# Reading mutations in a minibinder against a PHP domain protein

The target is a PHP domain-containing protein from a Bacillota bacterium: MKVDLHVHTSKYSACGVSSPEEMVGAAIASGLDAIVLAEHDYMWGEAELADLQERFPGIKIFAGIEVSIDAAEHIVVIGVPDRQLFAPFMAPADLIAAVRQHQGAAILAHPFRWGPEVRRDILEVRLDAVELYSNSIRNYMQQPIRRLLQKLQLPCVASSDGHHTKQLGLYAIELRQPAKDDKDLARMIRQGCFRIWANPERINEINAIIPGEGKKLSIPD

The starting binder has 88 residues: NRYARDVFRSLRGPERELRDLIRQLSREHRRRFRRVAREMRRRARELRRASRDPDVDQRELELMGAALEDTYGEVVAQLRDLVALESA

Predicted starting complex, target first:
């Protein structure tokens, strides 16, 4: 089961480009089995998500949230059904307490993007994974993230951080077995029951268009 | 308020770049991101008003400023990629 853990839409993310329908359609066309809608500081409500899911039976659609911790650092939360537990700029300790109480998963998104350090209070809570590959992760971020993964002894994930349909299908995780619901997905993330995945042909296609520092990273075999 | 002035100074470059990137977009995306830019300017005016209000505390101003800076960073980063994708 190929899952993209980090997808934005124009509906709830100011920086989102493509509509929810366009993004789900592109995910299906890319051969993804599931996506997580992790909008900026917003979680899709159950009824709204069910309406979208009914229109697209060919893919599983989960709701999560990308929580802003400060102007630089974001955490993707999966498997916690109550968006009122999360607020922009909340203390990392409070975020993790909510995640643990609901047996969710917390993923550090694209660290080191705006600077050489991640805040100590973020690193002192028990995260479940760190993003290593996405459309937002550049080459200069690779070594700092790898050092962080080693220090924290956490698995890495690959996800799109997609805002436009052309950004889907490059990166995902492959689960060892299909996730039945978002709680099951969160459990597999916590347990490391997945492998990172990339599409090298899709990455090469994008890299023929995007210049210089914007080029997307390949995952080594 | 010194904090608010520092935020507005830090946003001048990103705001100019945002306008330039929007001009390079397709008509549909240009229309959308003009609306996004208007909302961001509204939030900036809200921060300016709050910075002059003695009943608004410093922590609240800091949250408003951080949220605005974060939004500008994200929108500019995504528009740089979008312009490149559309020119192909």
């Amino acid at each position: 089961m190929k899952v993209d853990l980090h997808v934005h839409t124009s509906k709830y993310s100011a920086c989102g480009v493509s509509s929810p329908e366009e993004m789900v359609g592109a995910a299906i066309a890319s051969g993804l089995d599931a996506i997580v809608l992790a909008e900026h500081d917003y979680m899709w409500g159950e009824a709204e998500l069910a309406d979208l899911q009914e229109r697209f039976p060919g893919i599983k659609i989960f709701a999560g949230i990308e929580v802003s911790i400060d102007a630089a650092e974001h955490i993707v939360v999966i498997g916690v059904p109550d968006r009122q537990l999360f607020a922009p700029f909340m203390a990392p300790a409070d975020l993790i307490a909510a995640v643990r109480q609901h047996q969710g998963a917390a993923i550090l998104a694209h660290p080191f993007r705006w600077g050489p350090e991640v805040r100590r209070d973020i690193l002192e809570v028990r995260l479940d994974a760190v993003e290593l590959y996405s459309n937002s992760i550049r080459n200069y971020m690779q070594q700092p993230i790898r050092r962080l993964l080693q220090k924290l002894q956490l698995p890495c994930v690959a996800s799109s951080d997609g805002h436009h349909t052309k950004q889907l299908g490059l990166y995902a995780i492959e689960l060892r077995q299909p996730a039945k619901d978002d709680k099951d997905l969160a459990r597999m993330i916590r347990q490391g029951c997945f492998r990172i995945w990339a599409n090298p042909e899709r990455i090469n296609e994008i890299n023929a268009i995007i210049p210089g520092e914007g080029k997307k990273l390949s995952i080594p075999d | 308020n010194r904090y608010a002035r520092d935020v507005f100074r830090s946003l001048r470059g990103p705001e100019r770049e945002l306008r330039d990137l929007i001009r390079q977009l397709s008509r549909e995306h240009r229309r959308r991101f003009r609306r996004v830019a208007r909302e961001m300017r509204r939030r900036a005016r809200e921060l300016r008003r709050a910075s002059r209000d003695p009943d608004v505390d410093q922590r609240e101003l800091e949250l408003m400023g951080a949220a605005l800076e974060d939004t500008y960073g994200e929108v500019v980063a995504q528009l740089r990629d979008l312009v490149a994708l559309e020119s192909a």

The site consists mostly of loops. The binder's helix 2 lies against the target loop from S10 to V17. Its helix 3 runs from target F89, past C15, H40, R113 and H163, to K166 and I210.

All structures here are models, and every effect on binding comes from computation, not experiment. Each variant is made from, and compared with, the best design so far, called the incumbent.

## L63F/V75L

Problem: What happens when L63F/V75L enlarges two hydrophobic residues in helix 3?

Solution: The pair is predicted to be tolerated, and the starting design remains the incumbent. F63 keeps leucine's contact with target F89 and adds P88, while L75 meets target C15 as valine does. Binder R32 loses its hydrogen bond to the target S13 backbone.

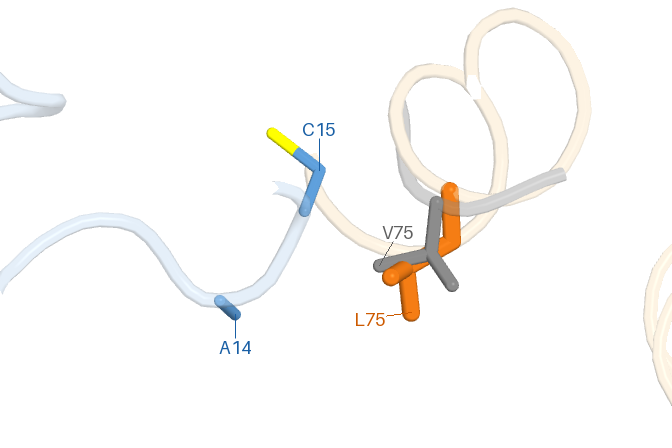
V75L beside target A14 and C15, with the old side chain gray, the new one orange and target residues blue. In every panel, a dashed line is a polar contact in that particular model; the description keeps to bonds found in a majority of the models.

## G73A/E74K

Problem: How does G73A/E74K, which reverses a charge midway along helix 3, fare?

Solution: It brings a large predicted loss. E74 lies against target C15, H40 and H74 and forms a salt bridge with R113, which lysine would probably repel. The binder adopts another pose, with K74 hydrogen-bonding to the backbone of target Y12 and H40. A73 lacks even glycine's faint contact with target W114.

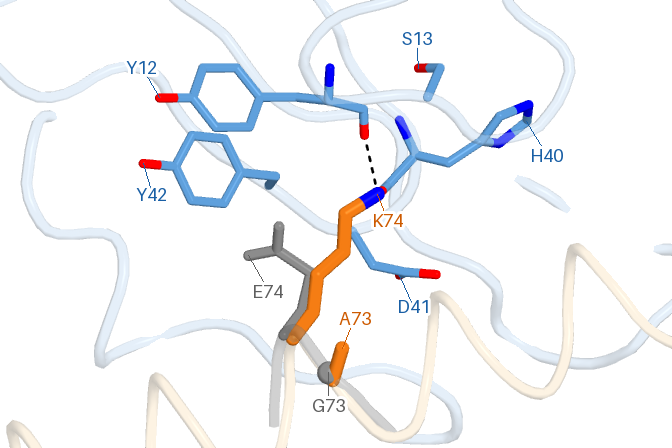
G73A/E74K near target Y12, H40, D41 and Y42, with the old binder laid onto the new pose.

## R32Y/D70Y

Problem: Can R32Y/D70Y substitute tyrosines for a charged residue on each contacting helix?

Solution: The variant ranks far lower, and its placement is uncertain. In the incumbent, R32 hydrogen-bonds to the backbone of target S10, S13, A14 and G16, and binder D70 to target S68 and H74. Tyrosine is unlikely to reproduce arginine's fan of hydrogen-bond donors, though either mutation could be responsible.

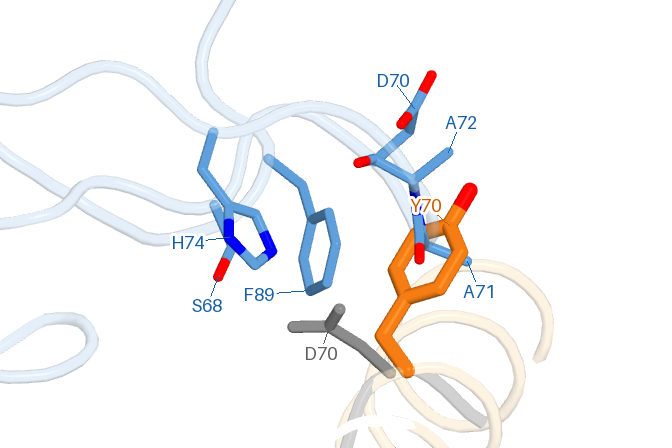
D70Y near target S68, A71 and H74, with the variant laid onto the incumbent's pose.

## L63H/L85F

Problem: What does L63H/L85F do by placing a ring toward each end of helix 3?

Solution: It is predicted to bind better and becomes the incumbent. H63 retains the contact with target F89. Where L85 meets target K166 and I210, F85 also reaches H164, Q167 and I206, and binder Q78 and D81 gain hydrogen bonds to target Q167. Fuller packing around the phenyl ring is a plausible cause, but neither mutation is tested alone.

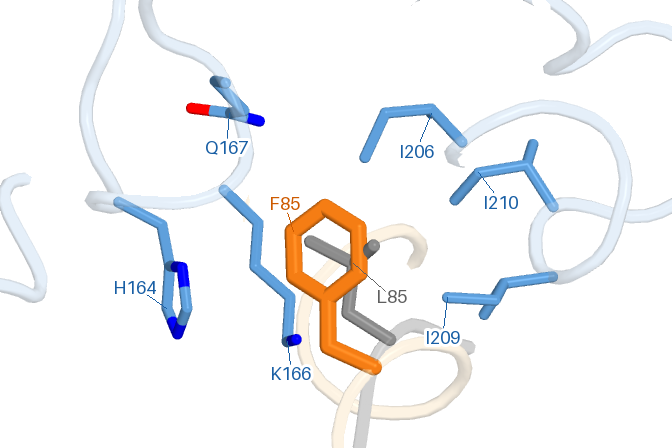
L85F among target H164, K166, Q167, I206 and I210.

## A84K/F85M

Problem: How do the flexible side chains of A84K/F85M suit the end of helix 3?

Solution: They are predicted to be very damaging, and no reliable pose emerges. A84 only grazes target I209, I210 and P211, a nonpolar patch that may suit a charge poorly. Methionine also replaces the ring that contacts five target residues.

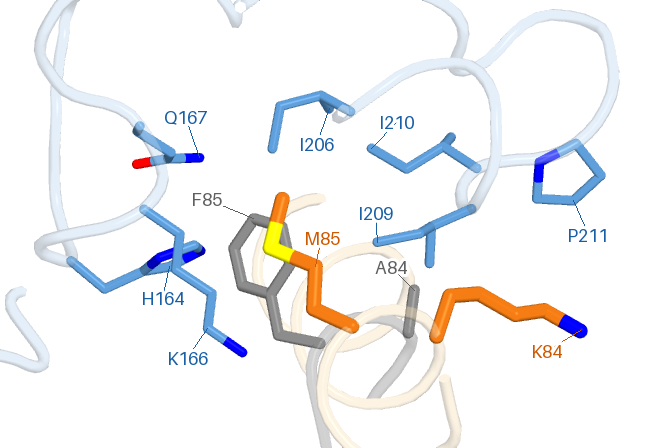
A84K/F85M near target K166, I206, I209, I210 and P211.

## E69Y/E74Q

Problem: What follows when E69Y/E74Q removes two negative charges from helix 3?

Solution: The variant ranks lower. Y69 reaches target W114, whereas glutamate only skims target A71. Q74 stays against target C15 and hydrogen-bonds to H40, but cannot form the salt bridge with R113. Binder D70 takes up that pairing, apparently without making up the difference.

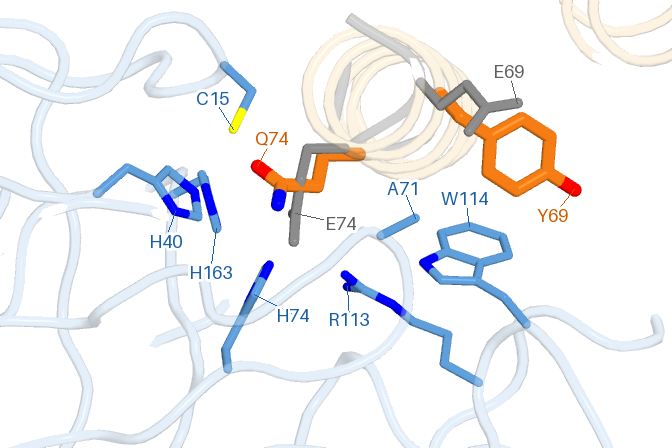
E69Y/E74Q near target C15, H40, R113 and W114.

## F33L/Q78S

Problem: What is the effect of F33L/Q78S, which shrinks a side chain on each contacting helix?

Solution: The result is a large predicted loss. L33 still meets target V17. Serine seems too short to keep Q78's hydrogen bonds to target H163 and Q167, and bonds only through its backbone, to H164. Helix 2 also loses the contacts of H29 with target V17 and R32 with target G16.

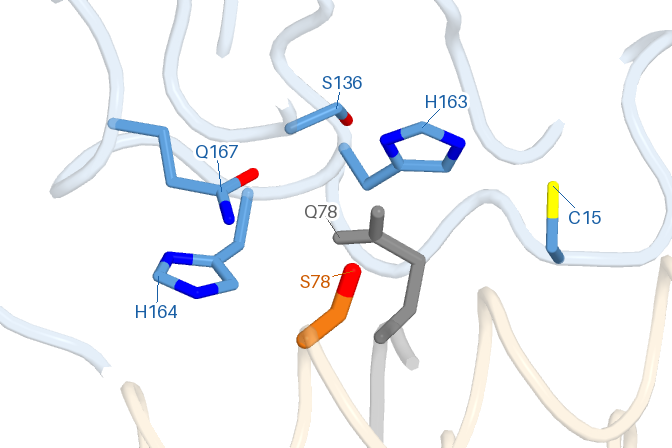
Q78S near target H163, H164 and Q167.

## D70N/F85L

Problem: How does D70N/F85L, which neutralizes position 70 and restores leucine at 85, compare?

Solution: It ranks about level, so the incumbent stays. N70 keeps the hydrogen bond to target H74 and adds one to the backbone of target D70. L85 loses the ring's contacts with target Q167 and I206, and binder D81 loses its bond to Q167. The two mutations may offset each other, or both may matter little.

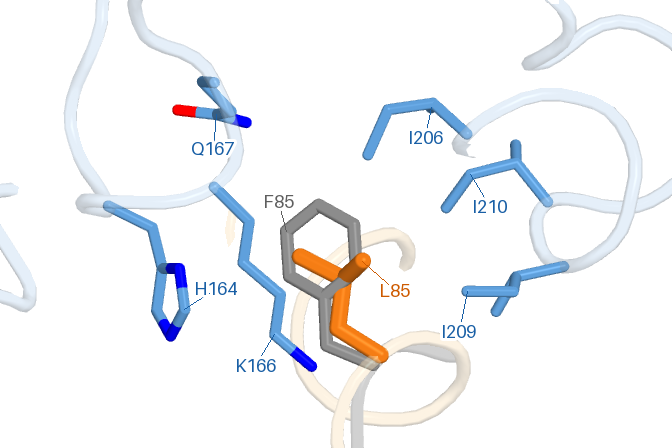
F85L among target H164, K166, Q167, I206 and I210.

## Q78Y/D81W

Problem: Is there room for the aromatics of Q78Y/D81W in helix 3?

Solution: The variant ranks far lower, with no dependable placement on the target. Both original residues hydrogen-bond to target Q167, while Q78 also bonds to target H163 and D81 pairs with target K216. Bulky rings probably disrupt this polar network.

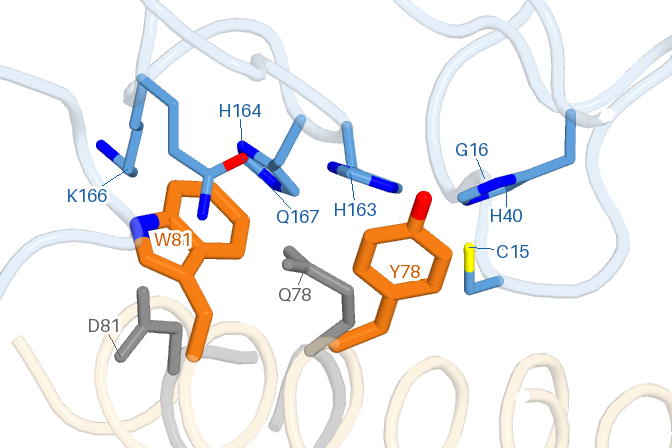
Q78Y/D81W near target H163, H164 and Q167, with the variant laid onto the incumbent's pose.

## G73L/E74K

Problem: What happens when G73L/E74K pairs lysine at 74 with a larger neighbor?

Solution: The pair is predicted to be severely damaging, and the pose is unresolved. Lysine again removes the acidic partner of target R113, and leucine adds bulk where glycine brushes target W114. Charge reversal is the common suspect, although both lysine variants also replace G73.

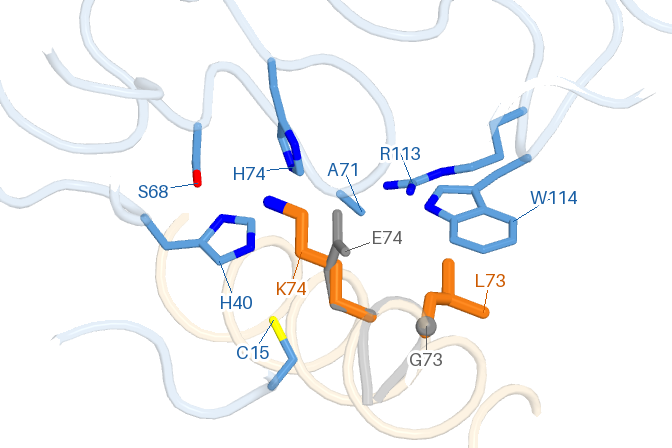
G73L/E74K near target H40, R113 and W114, with the variant laid onto the incumbent's pose.

## H29F/F33L

Problem: How does H29F/F33L, confined to helix 2, fare?

Solution: It is predicted to bind much worse. Both positions still touch target V17, so their own contacts do not explain the drop. Binder R32 trades its bond to target G16 for a salt bridge with target E22, and binder A66 and A67 leave target F89. F33L/Q78S shows similar shifts, hinting that F33 helps seat the binder.

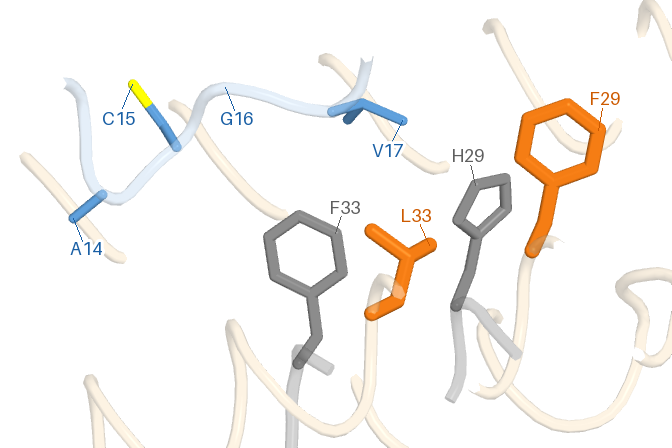
H29F/F33L beside target C15, G16 and V17.

## E69W/F85L

Problem: What does E69W/F85L do with tryptophan at 69 and leucine at 85?

Solution: It gives a large predicted loss. Like glutamate, W69 scarcely reaches target A71. L85 keeps the ring's partners except target Q167, and binder E74 comes close to the like-charged target D161. Because F85L is tolerated alongside D70N, suspicion falls on E69W, but the contacts offer little explanation.

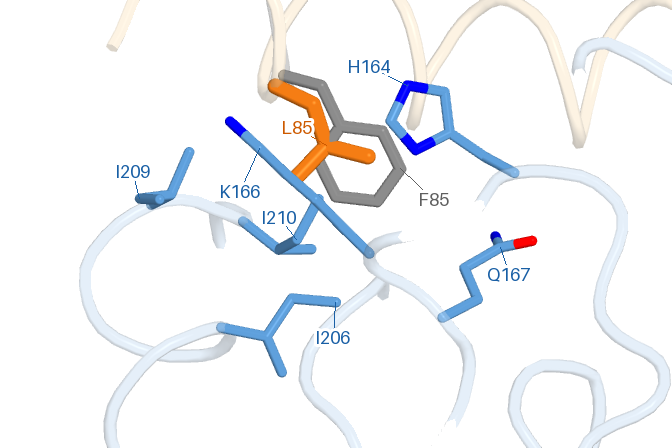
F85L beside target H164, K166, I206 and I210.

## V36Y/E74Q

Problem: How does V36Y/E74Q, with a ring in helix 2 and an amide in helix 3, rank?

Solution: It ranks far lower. Y36 rests against target A14, which valine hardly touches. Q74 hydrogen-bonds to target H40 but loses both C15 and the R113 salt bridge. Every replacement of E74 so far accompanies a loss, suggesting that its charge matters.

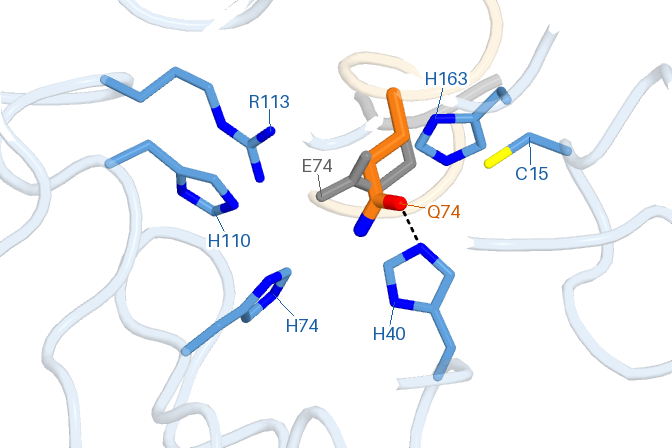
E74Q near target C15, H40 and R113.

## A66V/D81E

Problem: What comes of A66V/D81E, two modest enlargements in helix 3?

Solution: They are predicted to be tolerated, and the incumbent stands. V66 adds target A72 to alanine's contacts with A71 and F89. E81 preserves aspartate's links to target Q167, I210 and K216, so either acid appears to serve.

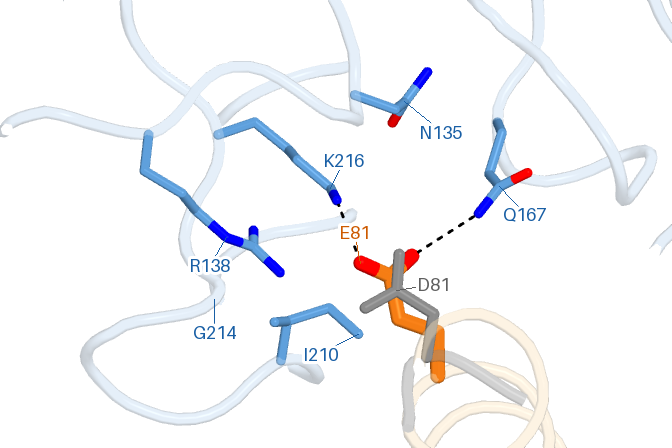
D81E near target Q167, I210 and K216.

## V36I/F85Y

Problem: What follows when V36I/F85Y adds a carbon in helix 2 and a hydroxyl in helix 3?

Solution: The variant is predicted to bind much worse. I36 stays at the fringe, near target A14 and G16. Y85 hydrogen-bonds to the target K166 backbone but loses Q167 and I210, perhaps because the hydroxyl repositions the ring. Binder H29 and R32 also lose target V17 and G16, respectively, so either mutation may contribute.

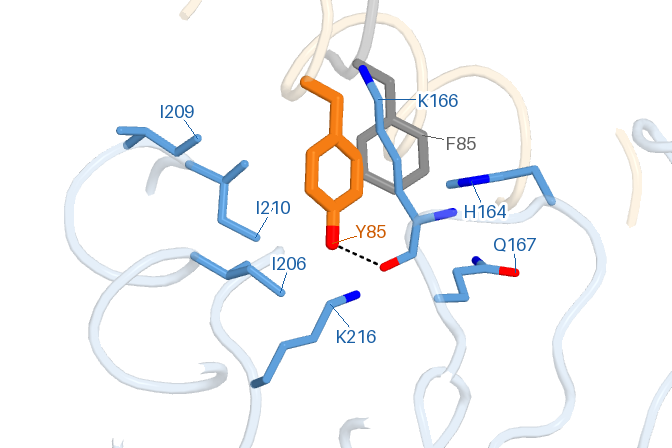
F85Y among target K166, Q167, I206 and I210.

## D70N/A84Y

Problem: How does D70N/A84Y, which adds an amide and a ring to helix 3, compare?

Solution: It is predicted to be advantageous and becomes the incumbent. N70 keeps the bond to target H74 and gains one to the backbone of target D70, though it leaves A71. Y84 covers target I209 and P211, which alanine only grazes. Burying this nonpolar patch and removing a charge near an acidic target residue could both help.

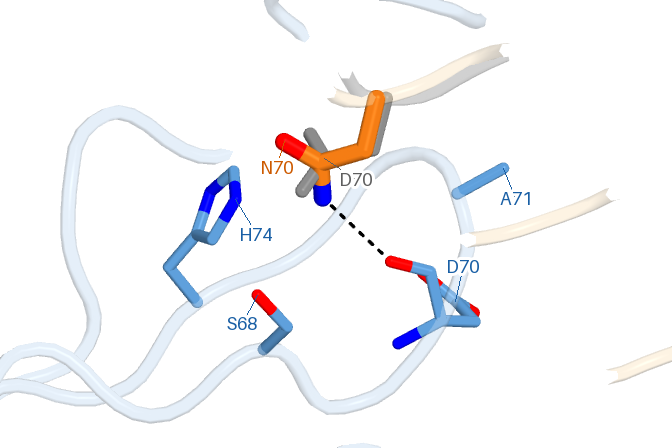
D70N near target S68, D70, A71 and H74.

## A66L/L82V

Problem: What happens when A66L/L82V enlarges one helix 3 side chain and shortens another?

Solution: The ranking is essentially unchanged, and the incumbent is kept. L66 adds target D70 to its contacts with A71 and F89, while V82 retains target V17 and adds H164. Both positions seem to accept nonpolar side chains of different sizes.

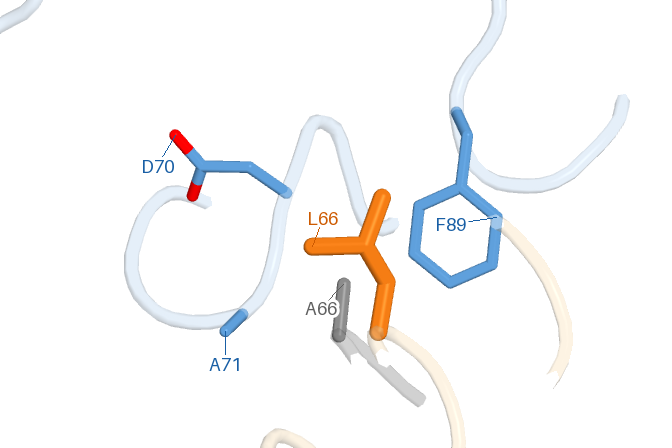
A66L beside target D70, A71 and F89.

## What the target wants from a binder

The best design carries L63H/D70N/A84Y/L85F and ranks far higher than the start, with a confidently modelled interface: NRYARDVFRSLRGPERELRDLIRQLSREHRRRFRRVAREMRRRARELRRASRDPDVDQRELEHMGAALENTYGEVVAQLRDLVYFESA

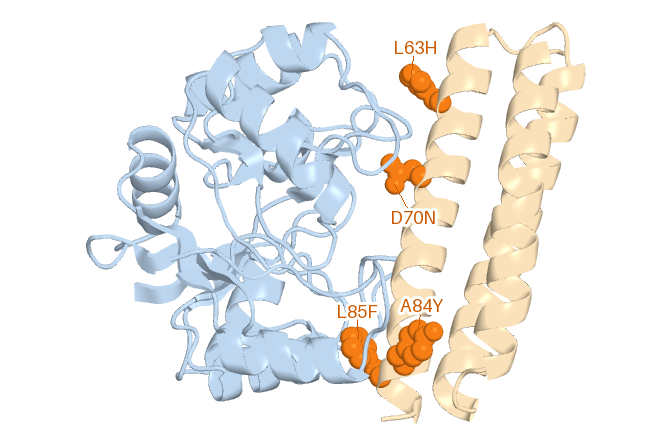
The whole final complex, with the target pale blue, the binder pale orange and side chains that differ from the start as orange spheres.

Because mutations come in pairs, preferences at single positions are inferences. On helix 2, the predictions favor keeping R32 to donate hydrogen bonds to the target loop backbone, with H29 and F33 against target V17.

On helix 3, they favor an acid at 74 for target R113, glutamine at 78 for target H163 and Q167, and either acid at 81 for target K216. Asparagine at 70 suits target H74 and the nearby backbone. At the helix end, Y84 and F85 cover the target's I206, I209, I210 and P211, although leucine at 85 can be tolerated. Binder positions 63, 66, 75 and 82 allow some variation.

The predictions disfavor variants that neutralize or reverse E74, replace Q78 with serine or tyrosine, or put leucine at 33. Aromatics at 32, 69 or 81, larger residues at 36 or 73, lysine at 84, and methionine or tyrosine at 85 also appear only in lower-ranking variants.